Client: Which surface of the target does this minibinder cover? The target is a DUF4873 domain-containing protein from Nocardia, possibly just one domain of it.

Target sequence: MSFGHGHENDHFDGYAGAAELTVGETPLRVEVTMRGFFHPADGRYQWYGRVVSDDLAELVGSRKSQVSIRTEHGSASATVWEPDLWGRYRIRGFGMPPFEISGIADEEN

Starting binder: SRFLKITFEADDGDQLILDINLDTLYVRIRNYDKKTGKTTTVYKNISEPIGFYELLDDVEEFLSKKDKVRVKVELRDN

Predicted complex (target, then binder):
Amino acid sequence: MSFGHGHENDHFDGYAGAAELTVGETPLRVEVTMRGFFHPADGRYQWYGRVVSDDLAELVGSRKSQVSIRTEHGSASATVWEPDLWGRYRIRGFGMPPFEISGIADEEN
Amino acid sequence: SRFLKITFEADDGDQLILDINLDTLYVRIRNYDKKTGKTTTVYKNISEPIGFYELLDDVEEFLSKKDKVRVKVELRDN
Repeated sequence: MSFGHGHENDHFDGYAGAAELTVGETPLRVEVTMRGFFHPADGRYQWYGRVVSDDLAELVGSRKSQVSIRTEHGSASATVWEPDLWGRYRIRGFGMPPFEISGIADEEN
Repeated sequence: SRFLKITFEADDGDQLILDINLDTLYVRIRNYDKKTGKTTTVYKNISEPIGFYELLDDVEEFLSKKDKVRVKVELRDN
């Protein structure tokens, strides 16, 4: 159930699926769920999500870590940080995300 | 400082508790598991848009796992 949108018009900028997360020089295969939005006052696209990985805790622990993330749609720099309430790591980024941005005016016929 | 405390109490005894500092917009989020007695705590700064959306996502995920939830809201001064 999505905030502010119905199911039949549930097109959000985002990505859910497999990704490669690189921490330092170590690539990891992870599962991610990400969303993004354009912040008018900041003038930048912002995006965030959650990362599920068996191996990420050993590389990051509780440290805020700069990472690279790659999906089938693109790559971006990001930060991962402390687990959420359910043990998944959070990921945040600014600017071009590692997924397609389809604007609302992208001909939603 | 003034705090807004919001408690989501499910009928199974689990609780999600938000302590929102209304001056700083820092939020302490506690997830209480009645079965184990364990509380998991995270902090967020909801003056940042990403922090606010992450808070909403956390609340939605808690609620999605519950049948009935009571909500208590309290305004407190420090």

Consultant: It covers a face of strands bearing aromatic residues (F37, H39, Y48) and arginines (R50, R88, R90, R92), plus a loop carrying L85 and W86. The binder lays its helix across that face, and its third and fourth strands meet L85. All structures and outcomes here are computed, with nothing measured in a lab. Each step is compared with the reference, the best design so far.

Client: The first step pairs P49F with D58W in the binder's helix. P49 rests on the target's F37 and H39, while D58 forms salt bridges with R50 and R90 and touches L85 and W86.

Consultant: The pair is predicted to destabilize the complex severely, and no reliable binding arrangement emerges. Added bulk or lost charge could be responsible.

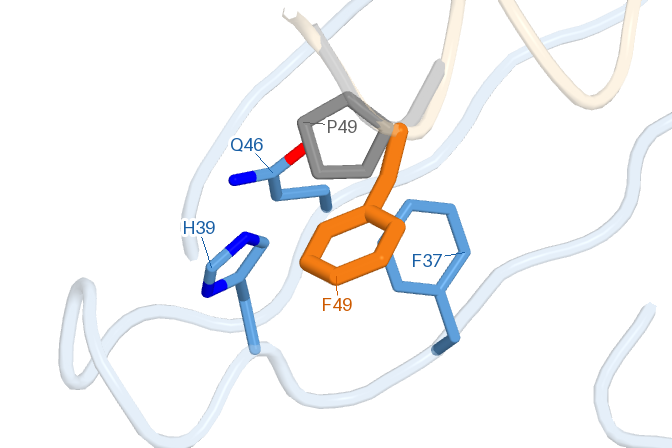
P49F, overlaid on the earlier design's pose near target F37, H39 and Q46, with the old side chain gray, the new one orange and target residues blue. These views use one predicted model apiece and draw its polar contacts as dashes; a bond that most other predictions lack is treated as absent in the text.

Client: What about D58W with K44Y? The binder's K44, on strand four, sits near the similarly charged R90 and R92.

Consultant: Again, strong destabilization is predicted, with no dependable placement. The shared D58W is a suspect, and any benefit from easing repulsion at K44 is hidden.

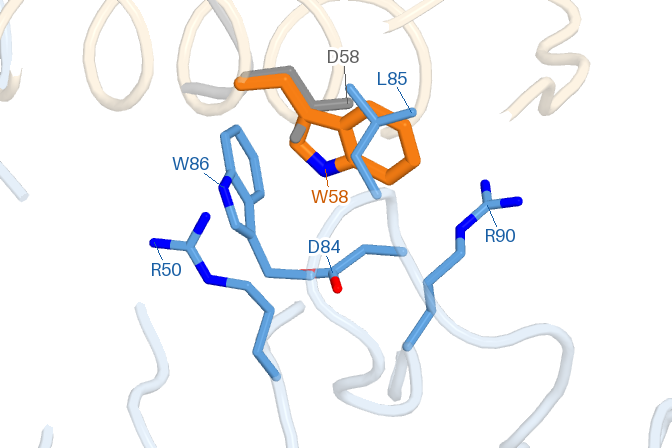
D58W near target R50, L85, W86 and R90.

Client: The binder's N31, on strand three, lies against L85. What does N31D do?

Consultant: Predicted stability is essentially unchanged, so the reference stays. D31 still meets L85, and the binder's D57 now leans on Y48. A small acidic group seems tolerated.

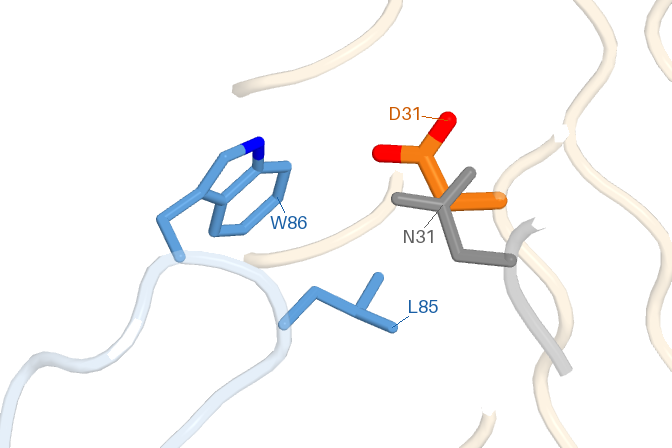
N31D beside target L85 and W86.

Client: And N31I, at that same contact with L85?

Consultant: That is predicted to destabilize the complex, although I31 reaches W86 as well as L85. The contacts don't explain it; perhaps this position prefers a polar side chain.

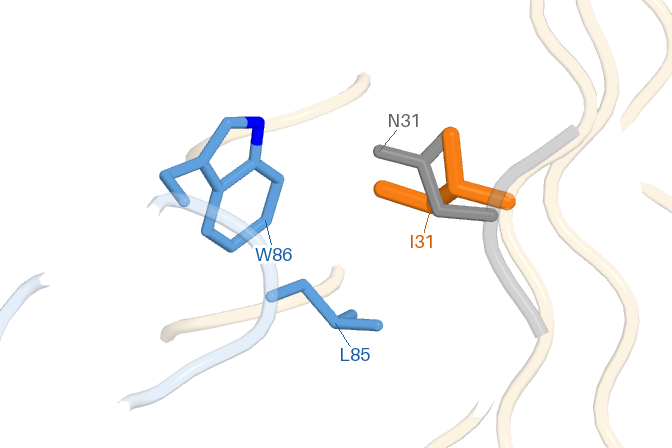
N31I beside target L85 and W86.

Client: Take I50N with E54F, in the helix. I50 nestles among the target's F37, Q46, Y48 and R92; E54 touches Y48 and R90 and pairs with R92.

Consultant: The complex is predicted to be far less stable, with no trustworthy pose. A polar group among aromatic rings and a lost salt bridge are both plausible causes.

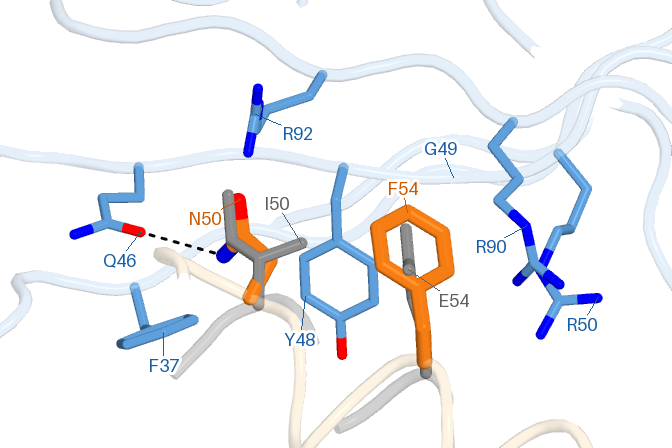
I50N and E54F near target F37, Y48, R90 and R92.

Client: How about T40V, where the binder's fourth strand touches L85?

Consultant: This substitution is predicted to stabilize the complex, and it enters the reference. V40 keeps the L85 contact, and D57 settles against Y48. Exchanging a hydroxyl for a methyl preserves the shape and probably suits the greasy leucine better.

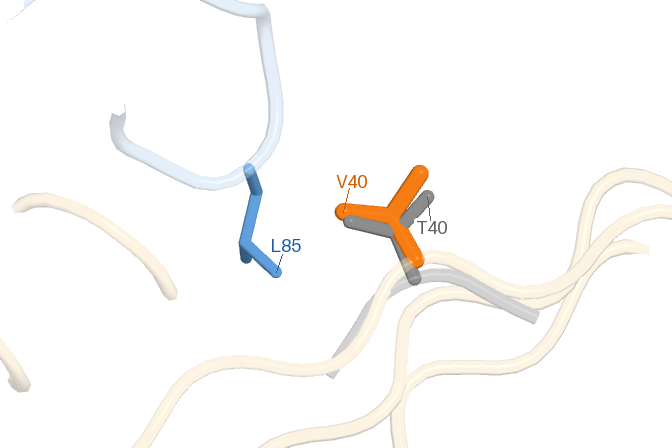
T40V beside target L85.

Client: Now D58W alone, replacing the aspartate that pairs with R50 and R90 beside the target's loop?

Consultant: By itself it is predicted to destabilize the complex greatly, leaving no credible pose. A bulky, neutral indole likely fits poorly where a small acid met arginines. That could suffice to explain both earlier pairs containing it.

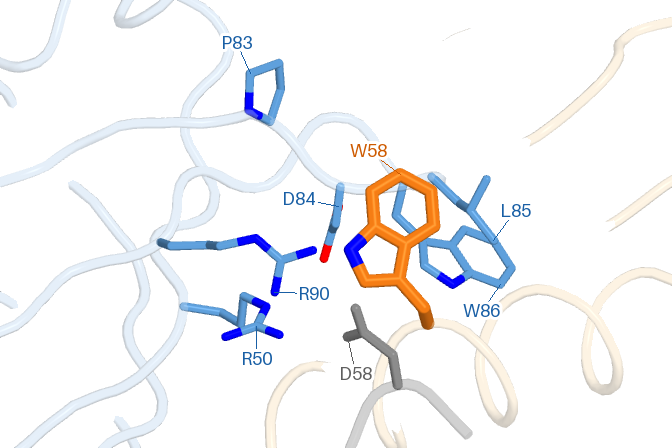
D58W near target R50, L85, W86 and R90.

Client: Consider E54Q with E61F. These helix glutamates form salt bridges with R92 and R88 and touch Y48 and W86, respectively.

Consultant: The prediction is a less stable complex. Q54 makes a backbone hydrogen bond with R50, and F61 lies against W86 and R88, but both salt bridges go. The binder's I50 also leaves F37 and Q46. The new contacts apparently don't compensate.

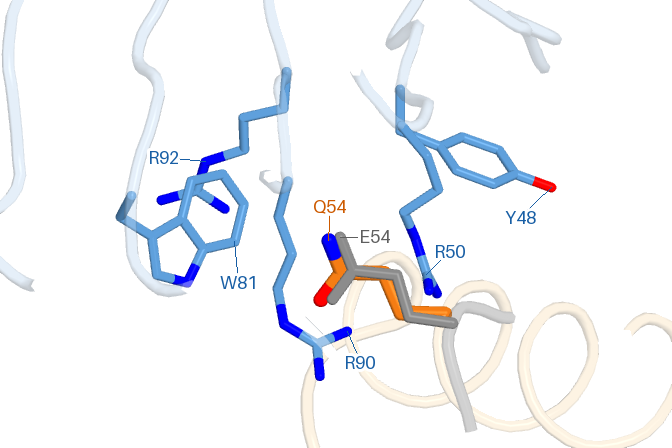
E54Q near target Y48, R50, R90 and R92.

Client: And V42W with E61L? V42, on strand four, touches L85, while E61 meets W86 and R88.

Consultant: Heavy destabilization is predicted, and the binder finds no convincing position. Crowding at L85 or losing the bridge to R88 might be why.

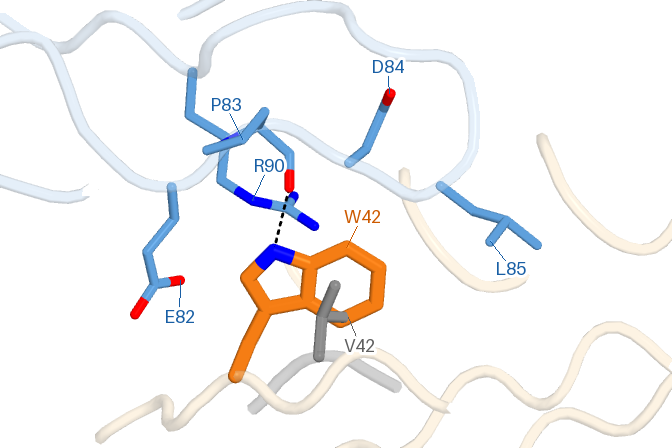
V42W near target E82, L85 and R90.

Client: What of I29V with F62M? I29, on strand three, contacts L85, and F62, in the helix, only grazes W86.

Consultant: Together they are predicted to destabilize the complex sharply. Both contacts persist, though the binder's P49 loses F37. So little changes that the contacts leave the size of the drop unexplained.

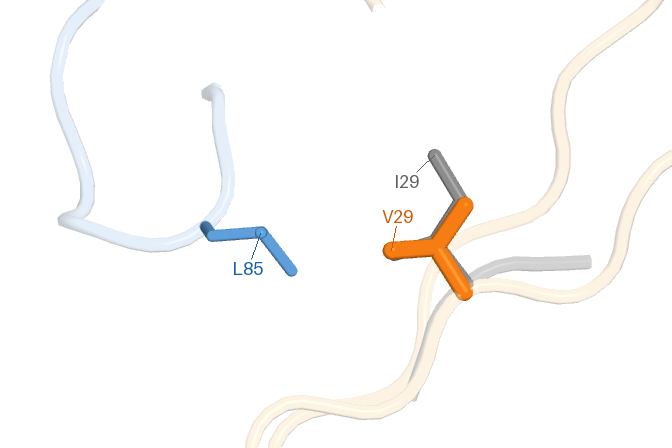
I29V beside target L85.

Client: Next is V42K with D57Q. V42 sits on L85; D57, in the helix, forms a salt bridge with R35 and hydrogen-bonds to Y48.

Consultant: A much less stable complex is predicted. K42 keeps L85 and hydrogen-bonds to the P83 backbone. Q57 touches Y48 and R50 but loses both polar links, and the binder's E60 takes over R35. Those links may matter, as may the charge added beside L85.

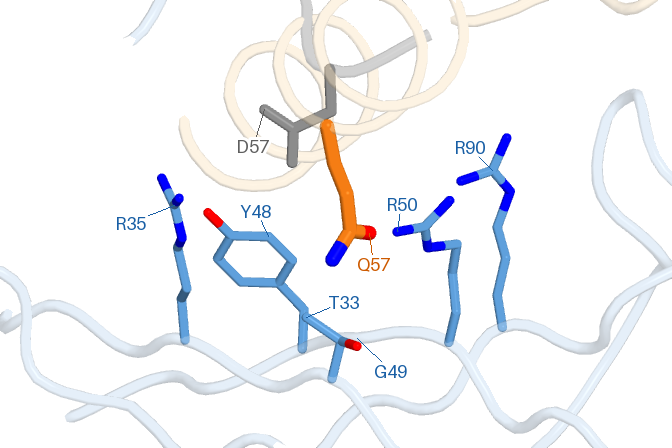
D57Q near target R35, Y48 and R50.

Client: Suppose D57Q, at that R35 and Y48 contact, comes with K65Y, where the helix just brushes W86?

Consultant: This too is predicted to destabilize the complex severely, with no reliable pose. Suspicion of D57Q grows, though it remains paired with another change.

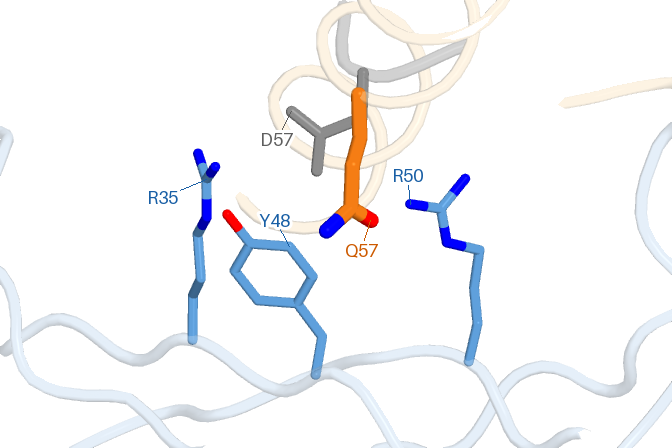
D57Q near target R35, Y48 and R50.

Client: What about V42W with Y43K, on strand four? V42 meets L85, and Y43 scarcely reaches the target's E82.

Consultant: Predicted stability falls steeply. W42 hydrogen-bonds to E82 and touches L85 and R90, while K43 has no lasting contact. The binder's I29 loses L85, suggesting that the large ring displaces the loop, though Y43K may contribute.

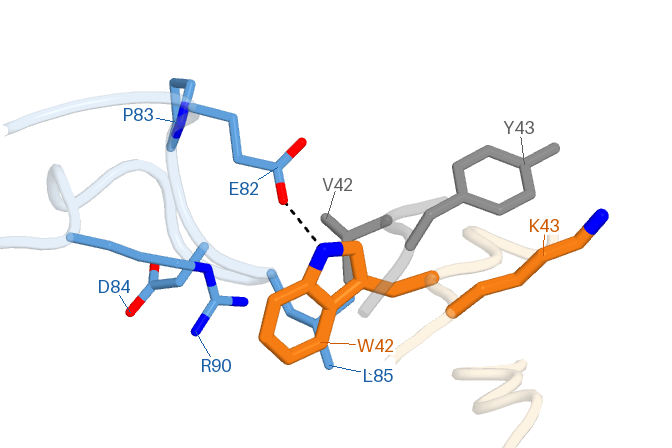
V42W and Y43K near target E82, L85 and R90.

Client: And N31K with I50V? N31 touches L85, and I50 sits among F37, Q46, Y48 and R92.

Consultant: These are predicted to stabilize the complex, and both join the reference. K31 reaches L85 and W86, V50 keeps the same neighbors, and D57 stops leaning on Y48. Lysine may offer a flexible nonpolar stem with a polar tip, or valine may fit more comfortably; the credit can't be divided.

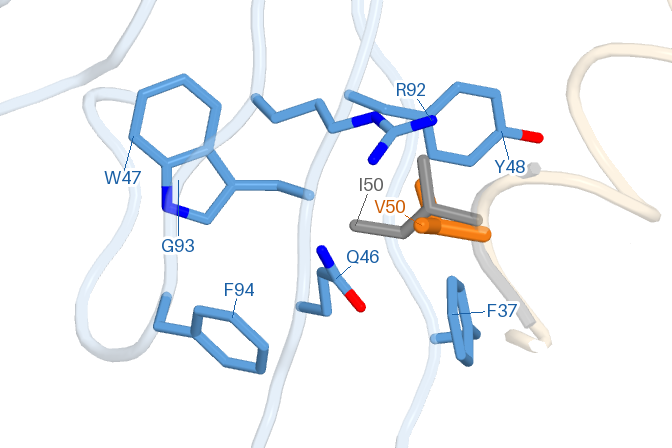
I50V near target F37, Q46, Y48 and R92.

Client: Then V50D with E54D? V50 occupies that aromatic patch, and E54 touches Y48 and R90 and pairs with R92.

Consultant: The pair is predicted to destabilize the complex drastically, and no dependable arrangement remains. Burying a charge at binder position 50 is probably costly, and the shorter D54 may not reach R92.

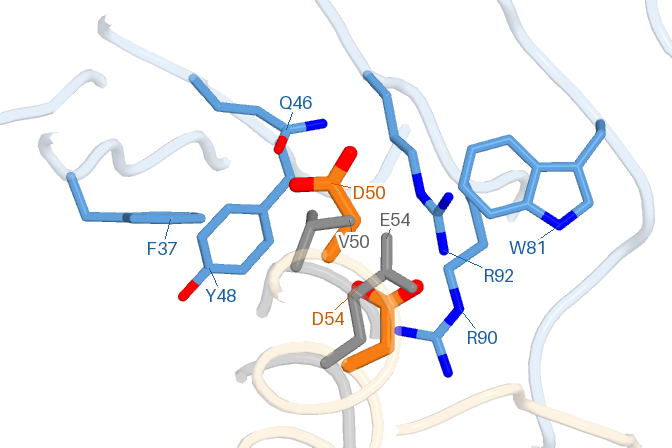
V50D and E54D, overlaid on the earlier design's pose near target F37, Y48, R90 and R92.

Client: How do T39I, on strand four, and L56M, in the helix, fare? Neither residue steadily touches the target in the reference.

Consultant: They are predicted to stabilize the complex and are carried forward. Neither new side chain makes steady contact, so the effect is presumably indirect. The binder's E54 gains a salt bridge with R90 and a backbone hydrogen bond with R50, and K44 moves away from R92, although E61 loses a bridge to R50.

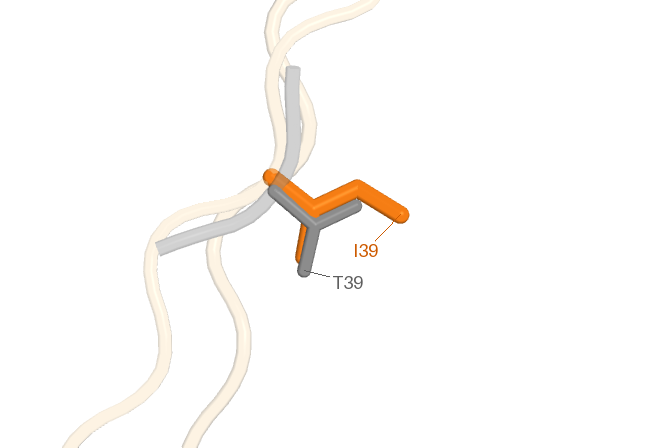
T39I, with no target residue close enough to be drawn.

Client: Which design comes out best overall?

Consultant: That one, combining N31K, T39I, T40V, I50V and L56M. Its complex is predicted to be far more stable than the starting one, with a confidently modelled interface.

Final binder: SRFLKITFEADDGDQLILDINLDTLYVRIRKYDKKTGKIVTVYKNISEPVGFYELMDDVEEFLSKKDKVRVKVELRDN

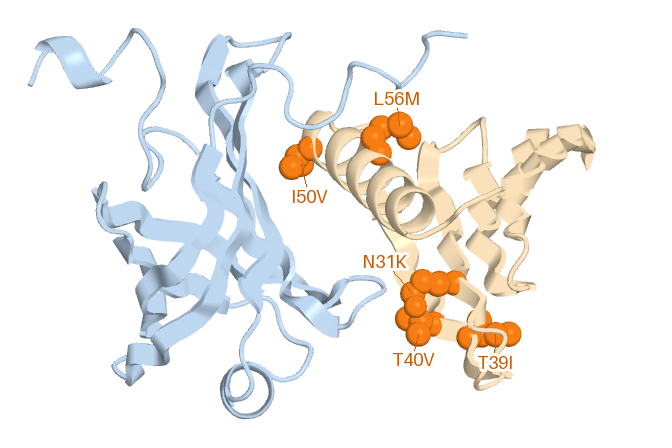
The whole final complex, with the target pale blue, the binder pale orange and side chains that differ from the start as orange spheres.

Client: So what does this target want from a binder?

Consultant: The predictions favor compact nonpolar residues on its hydrophobic patches: binder I29, V40 and V42 around target L85, and P49 and V50 against F37, with Y53 spanning F37 and Y48. Binder position 31 seems to suit a polar-tipped side chain better than isoleucine.

They also favor acids along the helix facing the target's arginines: E54 toward R90 and R92, D57 toward R35 and the Y48 hydroxyl, D58 toward R50, and E61 toward R88.

The clearest thing to avoid is tryptophan at binder position 58. Bulk or charge at 42, polar groups at 50, and neutralizing 54, 57 or 61 also look unfavorable, though that evidence comes only from paired substitutions.